Designing a minibinder against PTS lactose/cellobiose transporter subunit IIA

This site poses a problem of mixed chemistry. Its helices display nonpolar side chains, which favor burial, close to charged and hydroxyl groups, which need new partners when a binder displaces their water. The target is the PTS lactose/cellobiose transporter subunit IIA of Propionibacterium freudenreichii, and the binder is a helical protein of 63 residues. All structures and binding outcomes here are computed predictions, not laboratory measurements.

Target sequence: MGDNTEDRSVDASASPTNASASTPDAGNYRDLPDDLPPADLVALNDPSGTPSTLAFRMIALAGEARSLAMRAIAAAESGGFVDAESLIEQAHGSYDRAHQVQKALTEAHRRDIQPAVDLLLVHAHDHLVMAQMALDNAEIITRLYRRITALEAEPRLTRE

Starting binder: VFSADDADAITVAALAEALRLLLYLDPDVDPDDALEIVRSSVSNPKFIDGAEKVIREYRRRRR

Predicted starting complex, target first:
Amino acid sequence: MGDNTEDRSVDASASPTNASASTPDAGNYRDLPDDLPPADLVALNDPSGTPSTLAFRMIALAGEARSLAMRAIAAAESGGFVDAESLIEQAHGSYDRAHQVQKALTEAHRRDIQPAVDLLLVHAHDHLVMAQMALDNAEIITRLYRRITALEAEPRLTRE
Amino acid sequence: VFSADDADAITVAALAEALRLLLYLDPDVDPDDALEIVRSSVSNPKFIDGAEKVIREYRRRRR
């Protein structure tokens, strides 16, 4: 049965992620956090995945979200509003992944106090908040650049 | 003018410091597993390069 479970020779199966639509198996969703991507779900279920490495994954995902949000601002500054909205959507995706890992980890950790994990968890929460702020700012700033661009196109405002 | 490169530099530094903290607080973590977390979580190659540098420094200090 060589059905290519070893897809290493296949190039990265890029972004066709529309397969996440419906989950008809109602009995299985109770065991897993909602809406996590398969890689994050594997990490949560992997016995070798520790709370500290999951907290680090939160930091990495939050950093990705913040980077995408900041790039959206740069695109909006240059008038690339279609690109800015796409980058904001991607940033929300990474933020949601980080937030879902945090929710699952926080529930599991509540019963098992581990000081080293507490420090990483606090640090990861700070990065998640920074990513959320960067996302909020990117949406507001993109909206402001749209309005400024529209105003600059009106001849009457350039005389006054 | 805002620069995306400057924002990237700040985020790369923050991830690198978080990786240093992980390796310090949890010495049982295999550095290669930590690197794989970065590779599966971020798309920006600057983040991956920064993580590789941290791991090289970590291994050199322990030789």

At the start, binder helix 1 runs from target M70 and R71 past F56 to L120. Binder helix 2 lies against target T53, F56 and R57, and the following loop reaches target E64. Each candidate mutates the working design, meaning the best binder so far, and is compared with it. Mutated positions always belong to the binder.

1. The mutation V to Y at position 42 is expected to weaken the complex. This loop valine rests against target A60 and E64. Tyrosine keeps both contacts, reaches target G63 and hydrogen-bonds to the A60 backbone. These gains do not explain the result, though the large ring may be awkward to accommodate. Valine stays.

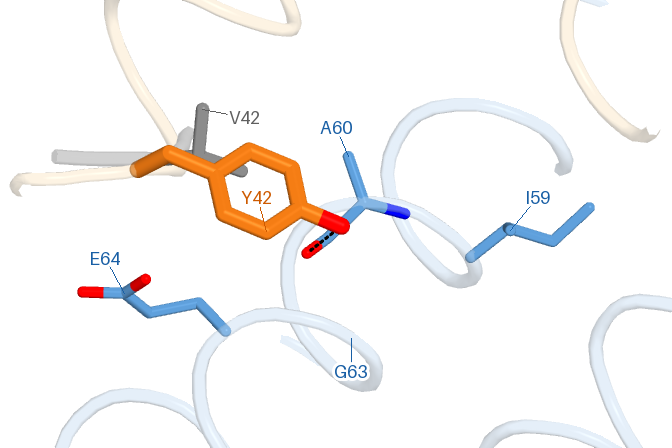
V to Y at position 42, with the old side chain gray, the new one orange, and target I59, A60, G63 and E64 blue. Here and below, any dashes link polar atoms that lie close in one sampled model; a bond that most other predictions lack is treated as absent in the text.

2. V to Y at position 29: predicted binding holds steady. The loop valine touches target T53, while tyrosine also hydrogen-bonds to it and reaches target S52. Nonpolar contacts elsewhere are both gained and lost, with no clear net benefit, so the mutation is not kept.

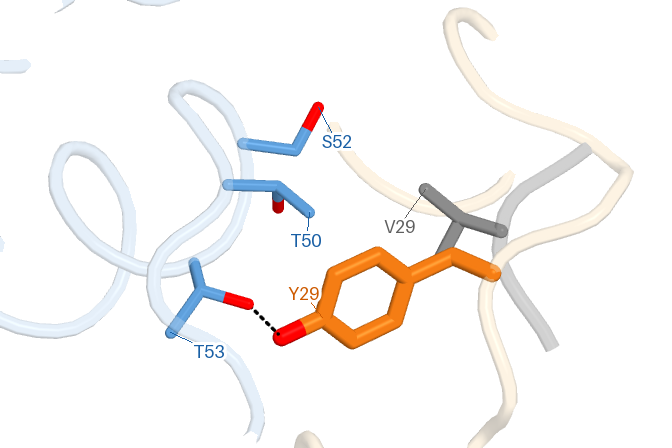
V to Y at position 29, beside target T50, S52 and T53.

3. If L to E at position 25 is introduced, the prediction is improved binding. This helix 1 leucine only grazes target L119 and L120, and glutamate finds no lasting partner. Elsewhere, binder S40 gains a backbone hydrogen bond to target R97, and binder F2 leaves target I73. A charged group may suit this apparently exposed position, but direct contacts offer no explanation. This candidate becomes the working design.

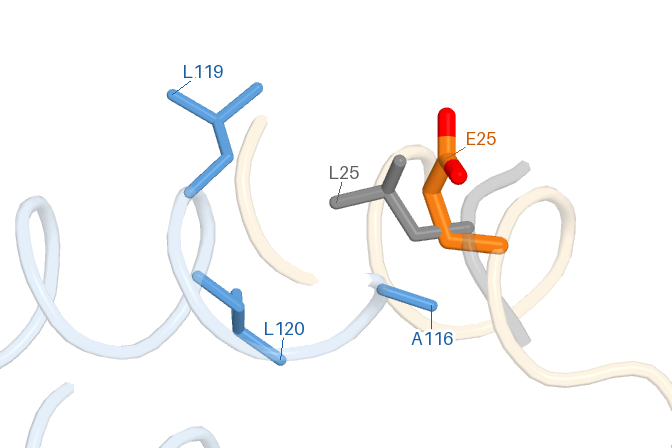
L to E at position 25, with target A116, L119 and L120.

4. As long as it carries I to N at position 37, the binder is predicted to underperform the working design. From helix 2, isoleucine covers target T53, F56 and R57. Asparagine hydrogen-bonds to R57 but gives up T53 and F56, suggesting that the polar bond cannot repay the lost nonpolar burial. Isoleucine stays.

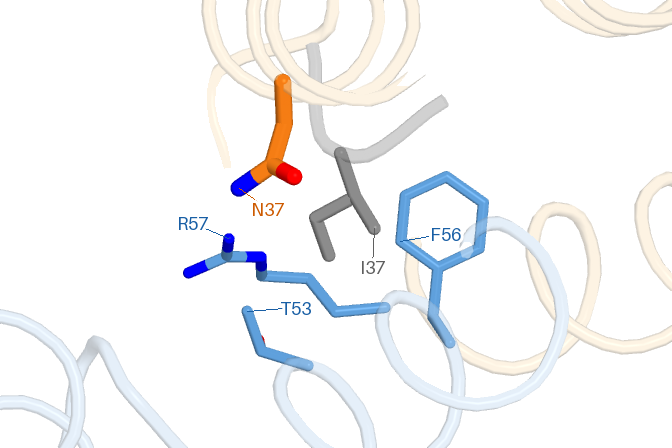
I to N at position 37, facing target T53, F56 and R57.

5. Together, D to E at position 8 and V to A at position 38 are expected to weaken the complex greatly. In helix 1, the longer glutamate loses aspartate's hydrogen bond to target S67. In helix 2, alanine still meets target F56 but offers less surface than valine. Either change could be responsible, and neither is kept.

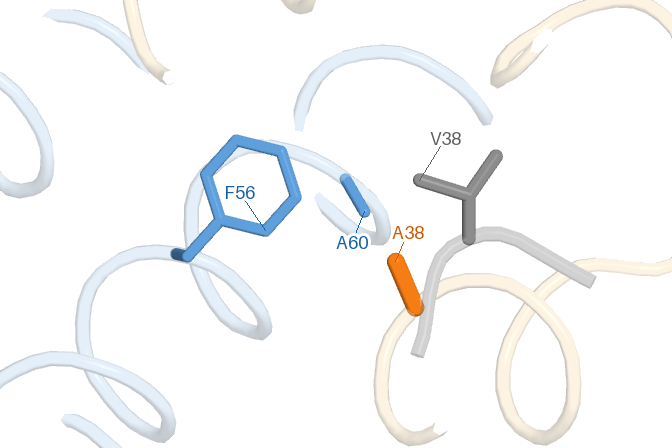
V to A at position 38, with target F56 and A60.

6. S to Y at position 43 with N to S at position 44: predicted binding deteriorates. Binder S43 hydrogen-bonds to target E64 through backbone and side chain, whereas tyrosine simply leans on target L32 and E64. Its loop neighbor at 44 loses a faint contact with target E64 and S67, and the binder shifts position. The lost hydrogen bonds are a plausible cause, though not an isolated one. The pair is dropped.

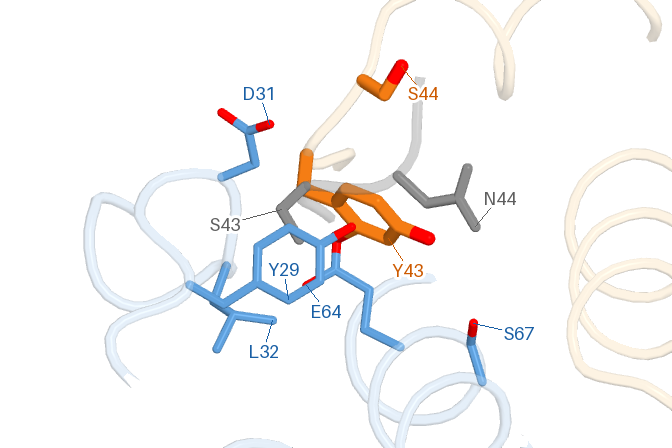
S to Y at position 43 and N to S at position 44, with target Y29, D31, L32, E64 and S67.

7. If T to R at position 11 and N to F at position 44 are introduced, the prediction is severely impaired binding. In helix 1, threonine sits against target G63, while arginine lies against target S67. Phenylalanine finds no stable partner, and binder F47 loses target S67. The surface at a glycine may suit a compact neighbor, but the mutations' effects cannot be separated. Both are discarded.

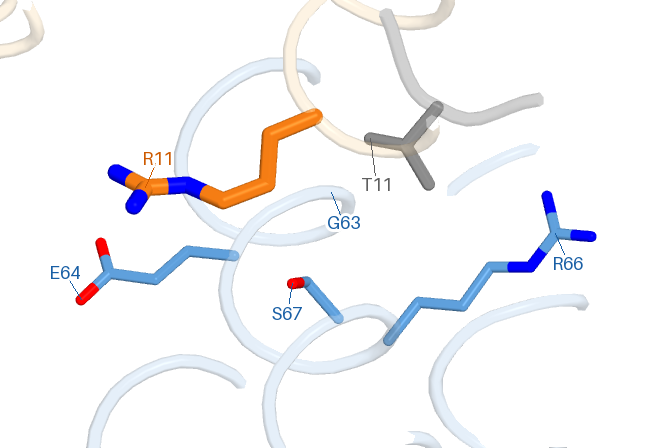
T to R at position 11, near target G63, E64, R66 and S67.

8. With L to N at position 15 and L to S at position 22 included, the binder is predicted to fall far behind the working design. Both helix 1 leucines contact target F56, with the first also meeting target A60 and the second target S52 and L120. The candidate cannot be placed reliably on the target, so its contacts are unknown. The polar pair probably strips away central nonpolar packing, and the leucines stay.

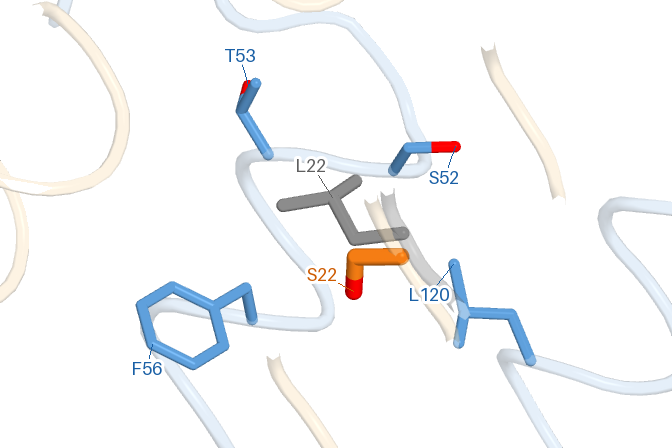
L to S at position 22, with target S52, T53, F56 and L120.

9. Note that A to E at position 7 with L to K at position 19 is expected to weaken the complex sharply. Both lie in helix 1. Glutamate trades alanine's contact with target M70 for a salt bridge to target R71, while lysine only skims target F56, where leucine sits snugly. Placing a charge beside that ring may cost more than the bridge returns, although either mutation could contribute. Neither is kept.

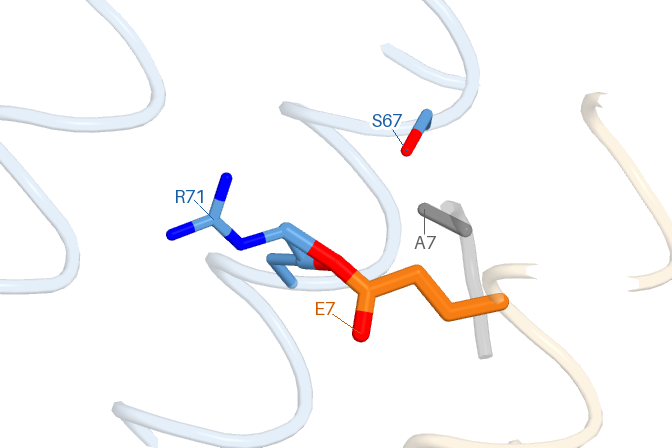
A to E at position 7, with target S67 and R71 and the old binder overlaid on the new pose.

10. S to T at position 43: modelled binding is about the same. Threonine also carries a hydroxyl and preserves the backbone and side-chain hydrogen bonds to target E64, which probably explains the tolerance. The working design retains serine.

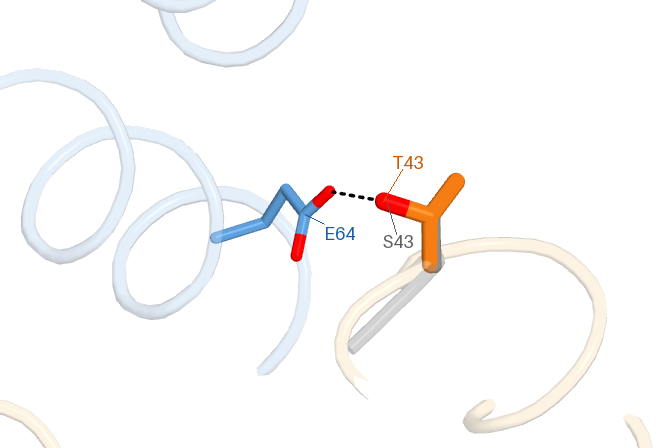
S to T at position 43, beside target E64.

11. If V to H at position 1 and S to L at position 41 are introduced, the computed verdict is weaker binding. Either terminal residue merely brushes target E77. In helix 2, leucine keeps serine's contacts with target A60 and L61 but loses its hydrogen bond to target R57. Binder S40 also loses its bonds to target R57 and R97. This points to position 41 without proving it, and both mutations are dropped.

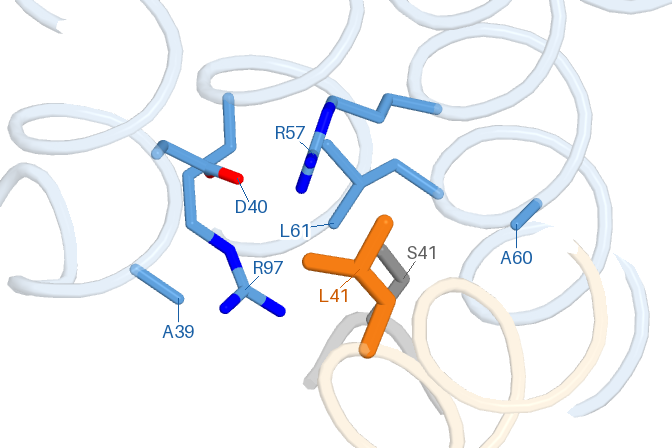
S to L at position 41, with target residues including R57, A60, L61 and R97.

12. As long as L to F at position 19 is present, the binder is expected to underperform the working design. Both side chains contact target F56, so the contacts give no clear reason. Perhaps leucine's branched shape fits better than a rigid ring. Leucine stays.

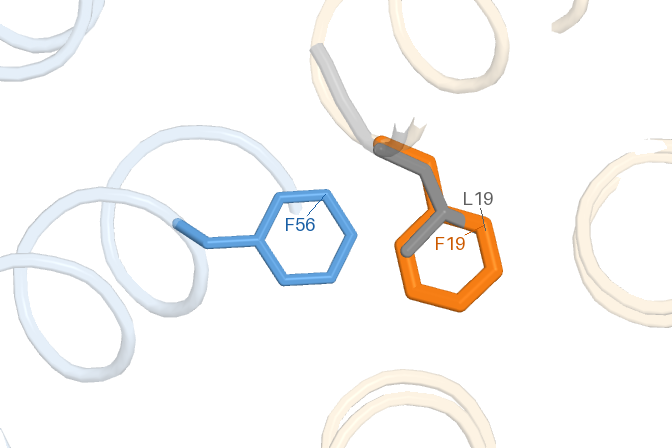
L to F at position 19, next to target F56.

13. Combining T to H at position 11 with V to F at position 42 is expected to weaken the complex greatly. Position 11 exchanges target G63 for R66 and S67. Phenylalanine keeps valine's partners, target A60 and E64, but binder S43 loses its backbone hydrogen bond to E64. A ring at 42 may strain the loop, consistent with candidate 1, though histidine could share the blame. Neither is kept.

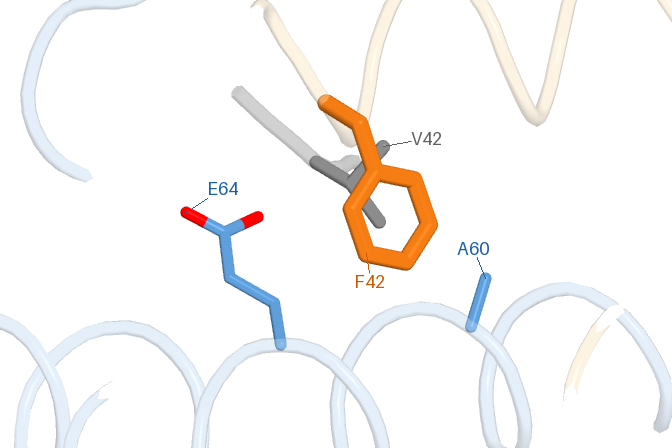
V to F at position 42, with target A60 and E64.

14. I to S at position 37: predicted binding declines. Serine still touches target R57 but loses target T53 and F56, and binder A18 leaves target F56 and I59. Asparagine produces these losses too, which supports the inference that this position needs nonpolar bulk. Isoleucine again stays.

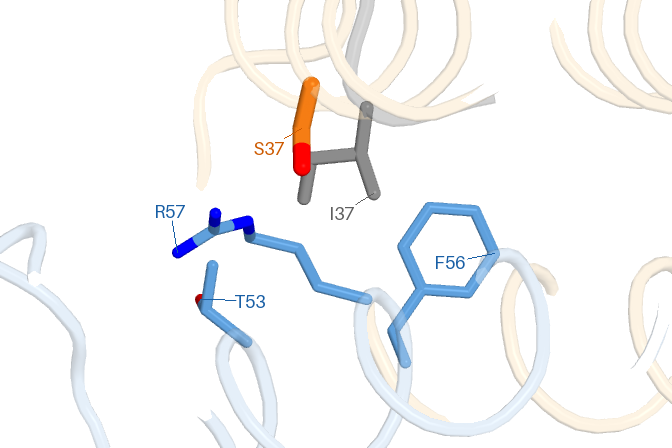
I to S at position 37, facing target T53, F56 and R57.

15. If A to G at position 14 is introduced, the prediction is essentially unchanged binding. Both residues make only glancing contact with target H127 from helix 1, so the methyl group appears to contribute little. The working design keeps alanine.

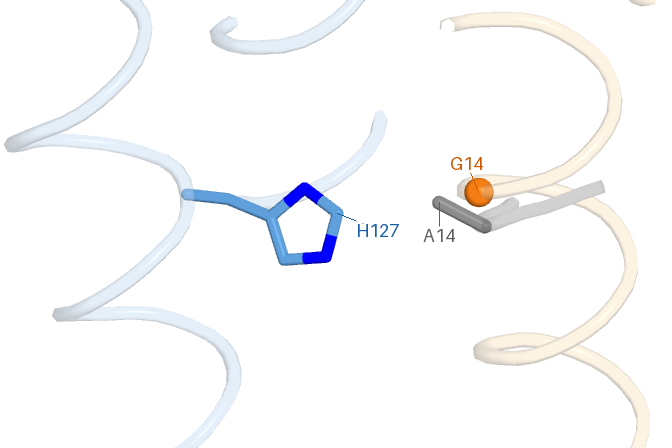
A to G at position 14, near target H127.

16. With S to D at position 41 included, the binder is predicted to trail the working design by a wide margin. Aspartate forms a salt bridge with target R57 but leaves target A60, and binder S40 loses its hydrogen bonds to target R57 and R97. The leucine candidate disrupts those bonds too, so a small hydroxyl side chain may fit this spot best. Serine stays.

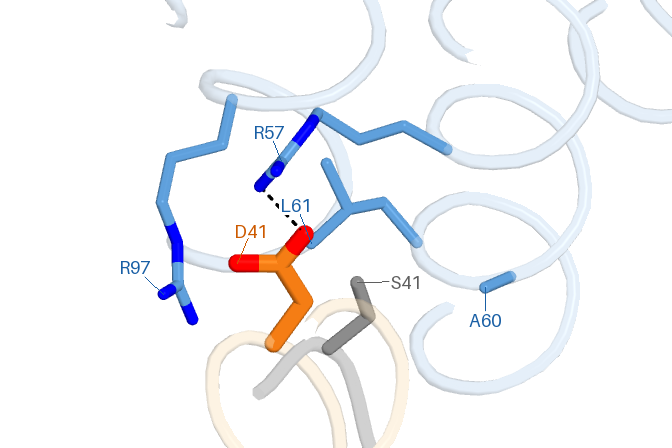
S to D at position 41, with target R57, A60, L61 and R97.

17. Together, D to H at position 26 and A to V at position 34 are expected to weaken the complex severely. The loop histidine preserves aspartate's hydrogen bond to target S52 and adds one to target D118. In helix 2, valine presses on target F56, which alanine scarcely reaches. Although binder S41 loses target A60, the contacts do not account for so large a decline. The pair is discarded.

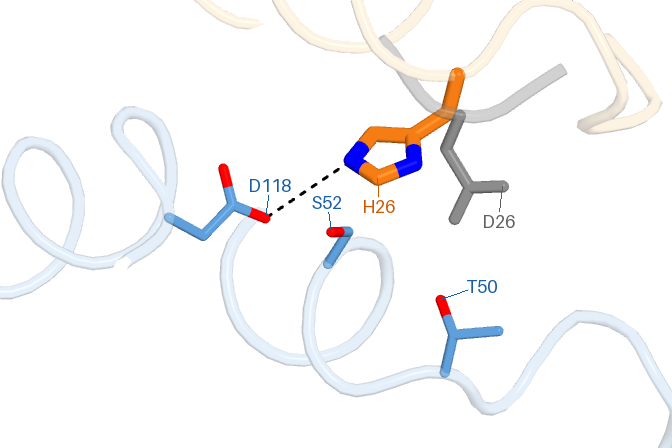
D to H at position 26, with target T50, S52 and D118.

18. A to L at position 14 with A to Y at position 18: predicted binding deteriorates sharply. In helix 1, A14 lightly touches target H127, while A18 lies against target F56 and I59. No trustworthy bound arrangement emerges for the candidate. One or both larger side chains may hold the helix away from the target, and the alanines stay.

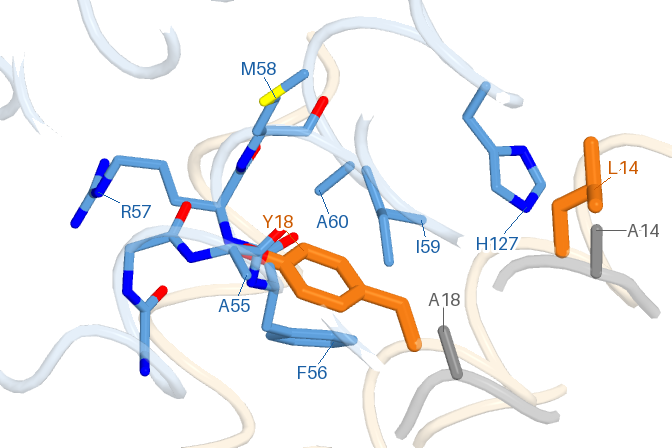
A to L at position 14 and A to Y at position 18, overlaid on the earlier design's pose, with target residues including F56, I59 and H127.

19. If L to F at position 23 and F to M at position 47 are introduced, the prediction is improved binding. Position 23, in helix 1, has no persistent target contact with either residue. In helix 3, methionine keeps phenylalanine's contact with target S67 and adds target G63. Binder N44 gains a hydrogen bond to S67 as binder D8 loses its own, and binder T11 moves from target G63 to R66 and S67. Flexible methionine may fit better, or F23 may alter the binder's internal packing, but neither is tested alone. Both are carried forward.

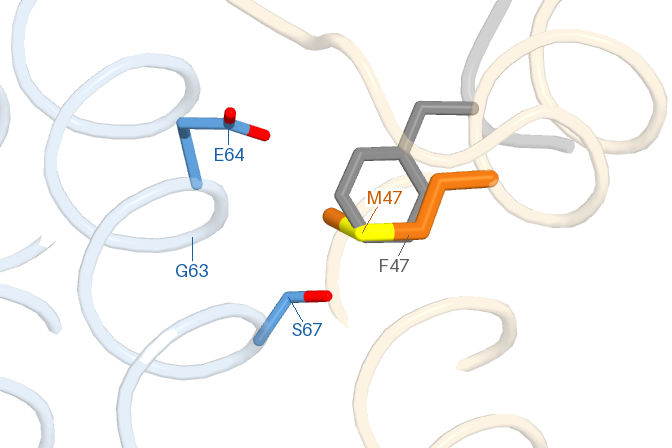
F to M at position 47, with target G63, E64 and S67.

The best design is candidate 19, which combines L to F at position 23, L to E at position 25 and F to M at position 47. It is predicted to bind far better than the starting binder, and its interface is modelled with confidence.

Final binder: VFSADDADAITVAALAEALRLLFYEDPDVDPDDALEIVRSSVSNPKMIDGAEKVIREYRRRRR

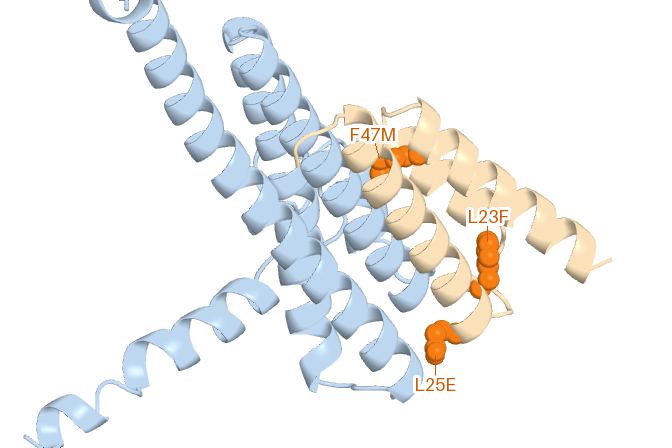
The whole final complex, with the target pale blue, the binder pale orange and side chains that differ from the start as orange spheres.

The predictions favor an aliphatic cluster around target F56, supplied by binder L15, L19, L22, I37 and V38. The clearest evidence comes from single mutations: polar residues at 37 and an aromatic ring at 19 reduce predicted binding. Compact residues appear preferable at binder positions 11, 18 and 42, although the evidence for 11 and 18 comes only from paired mutations.

Around that cluster, the predictions favor serine at binder position 41, and serine or threonine at 43 to hydrogen-bond with target E64. They also favor glutamate at 25, which touches target L119 in the final complex, and methionine at 47 against target G63 and S67, accompanied by phenylalanine at 23. They argue against adding polarity to the nonpolar cluster, putting rings at position 42, and giving up existing packing for a new hydrogen bond or salt bridge.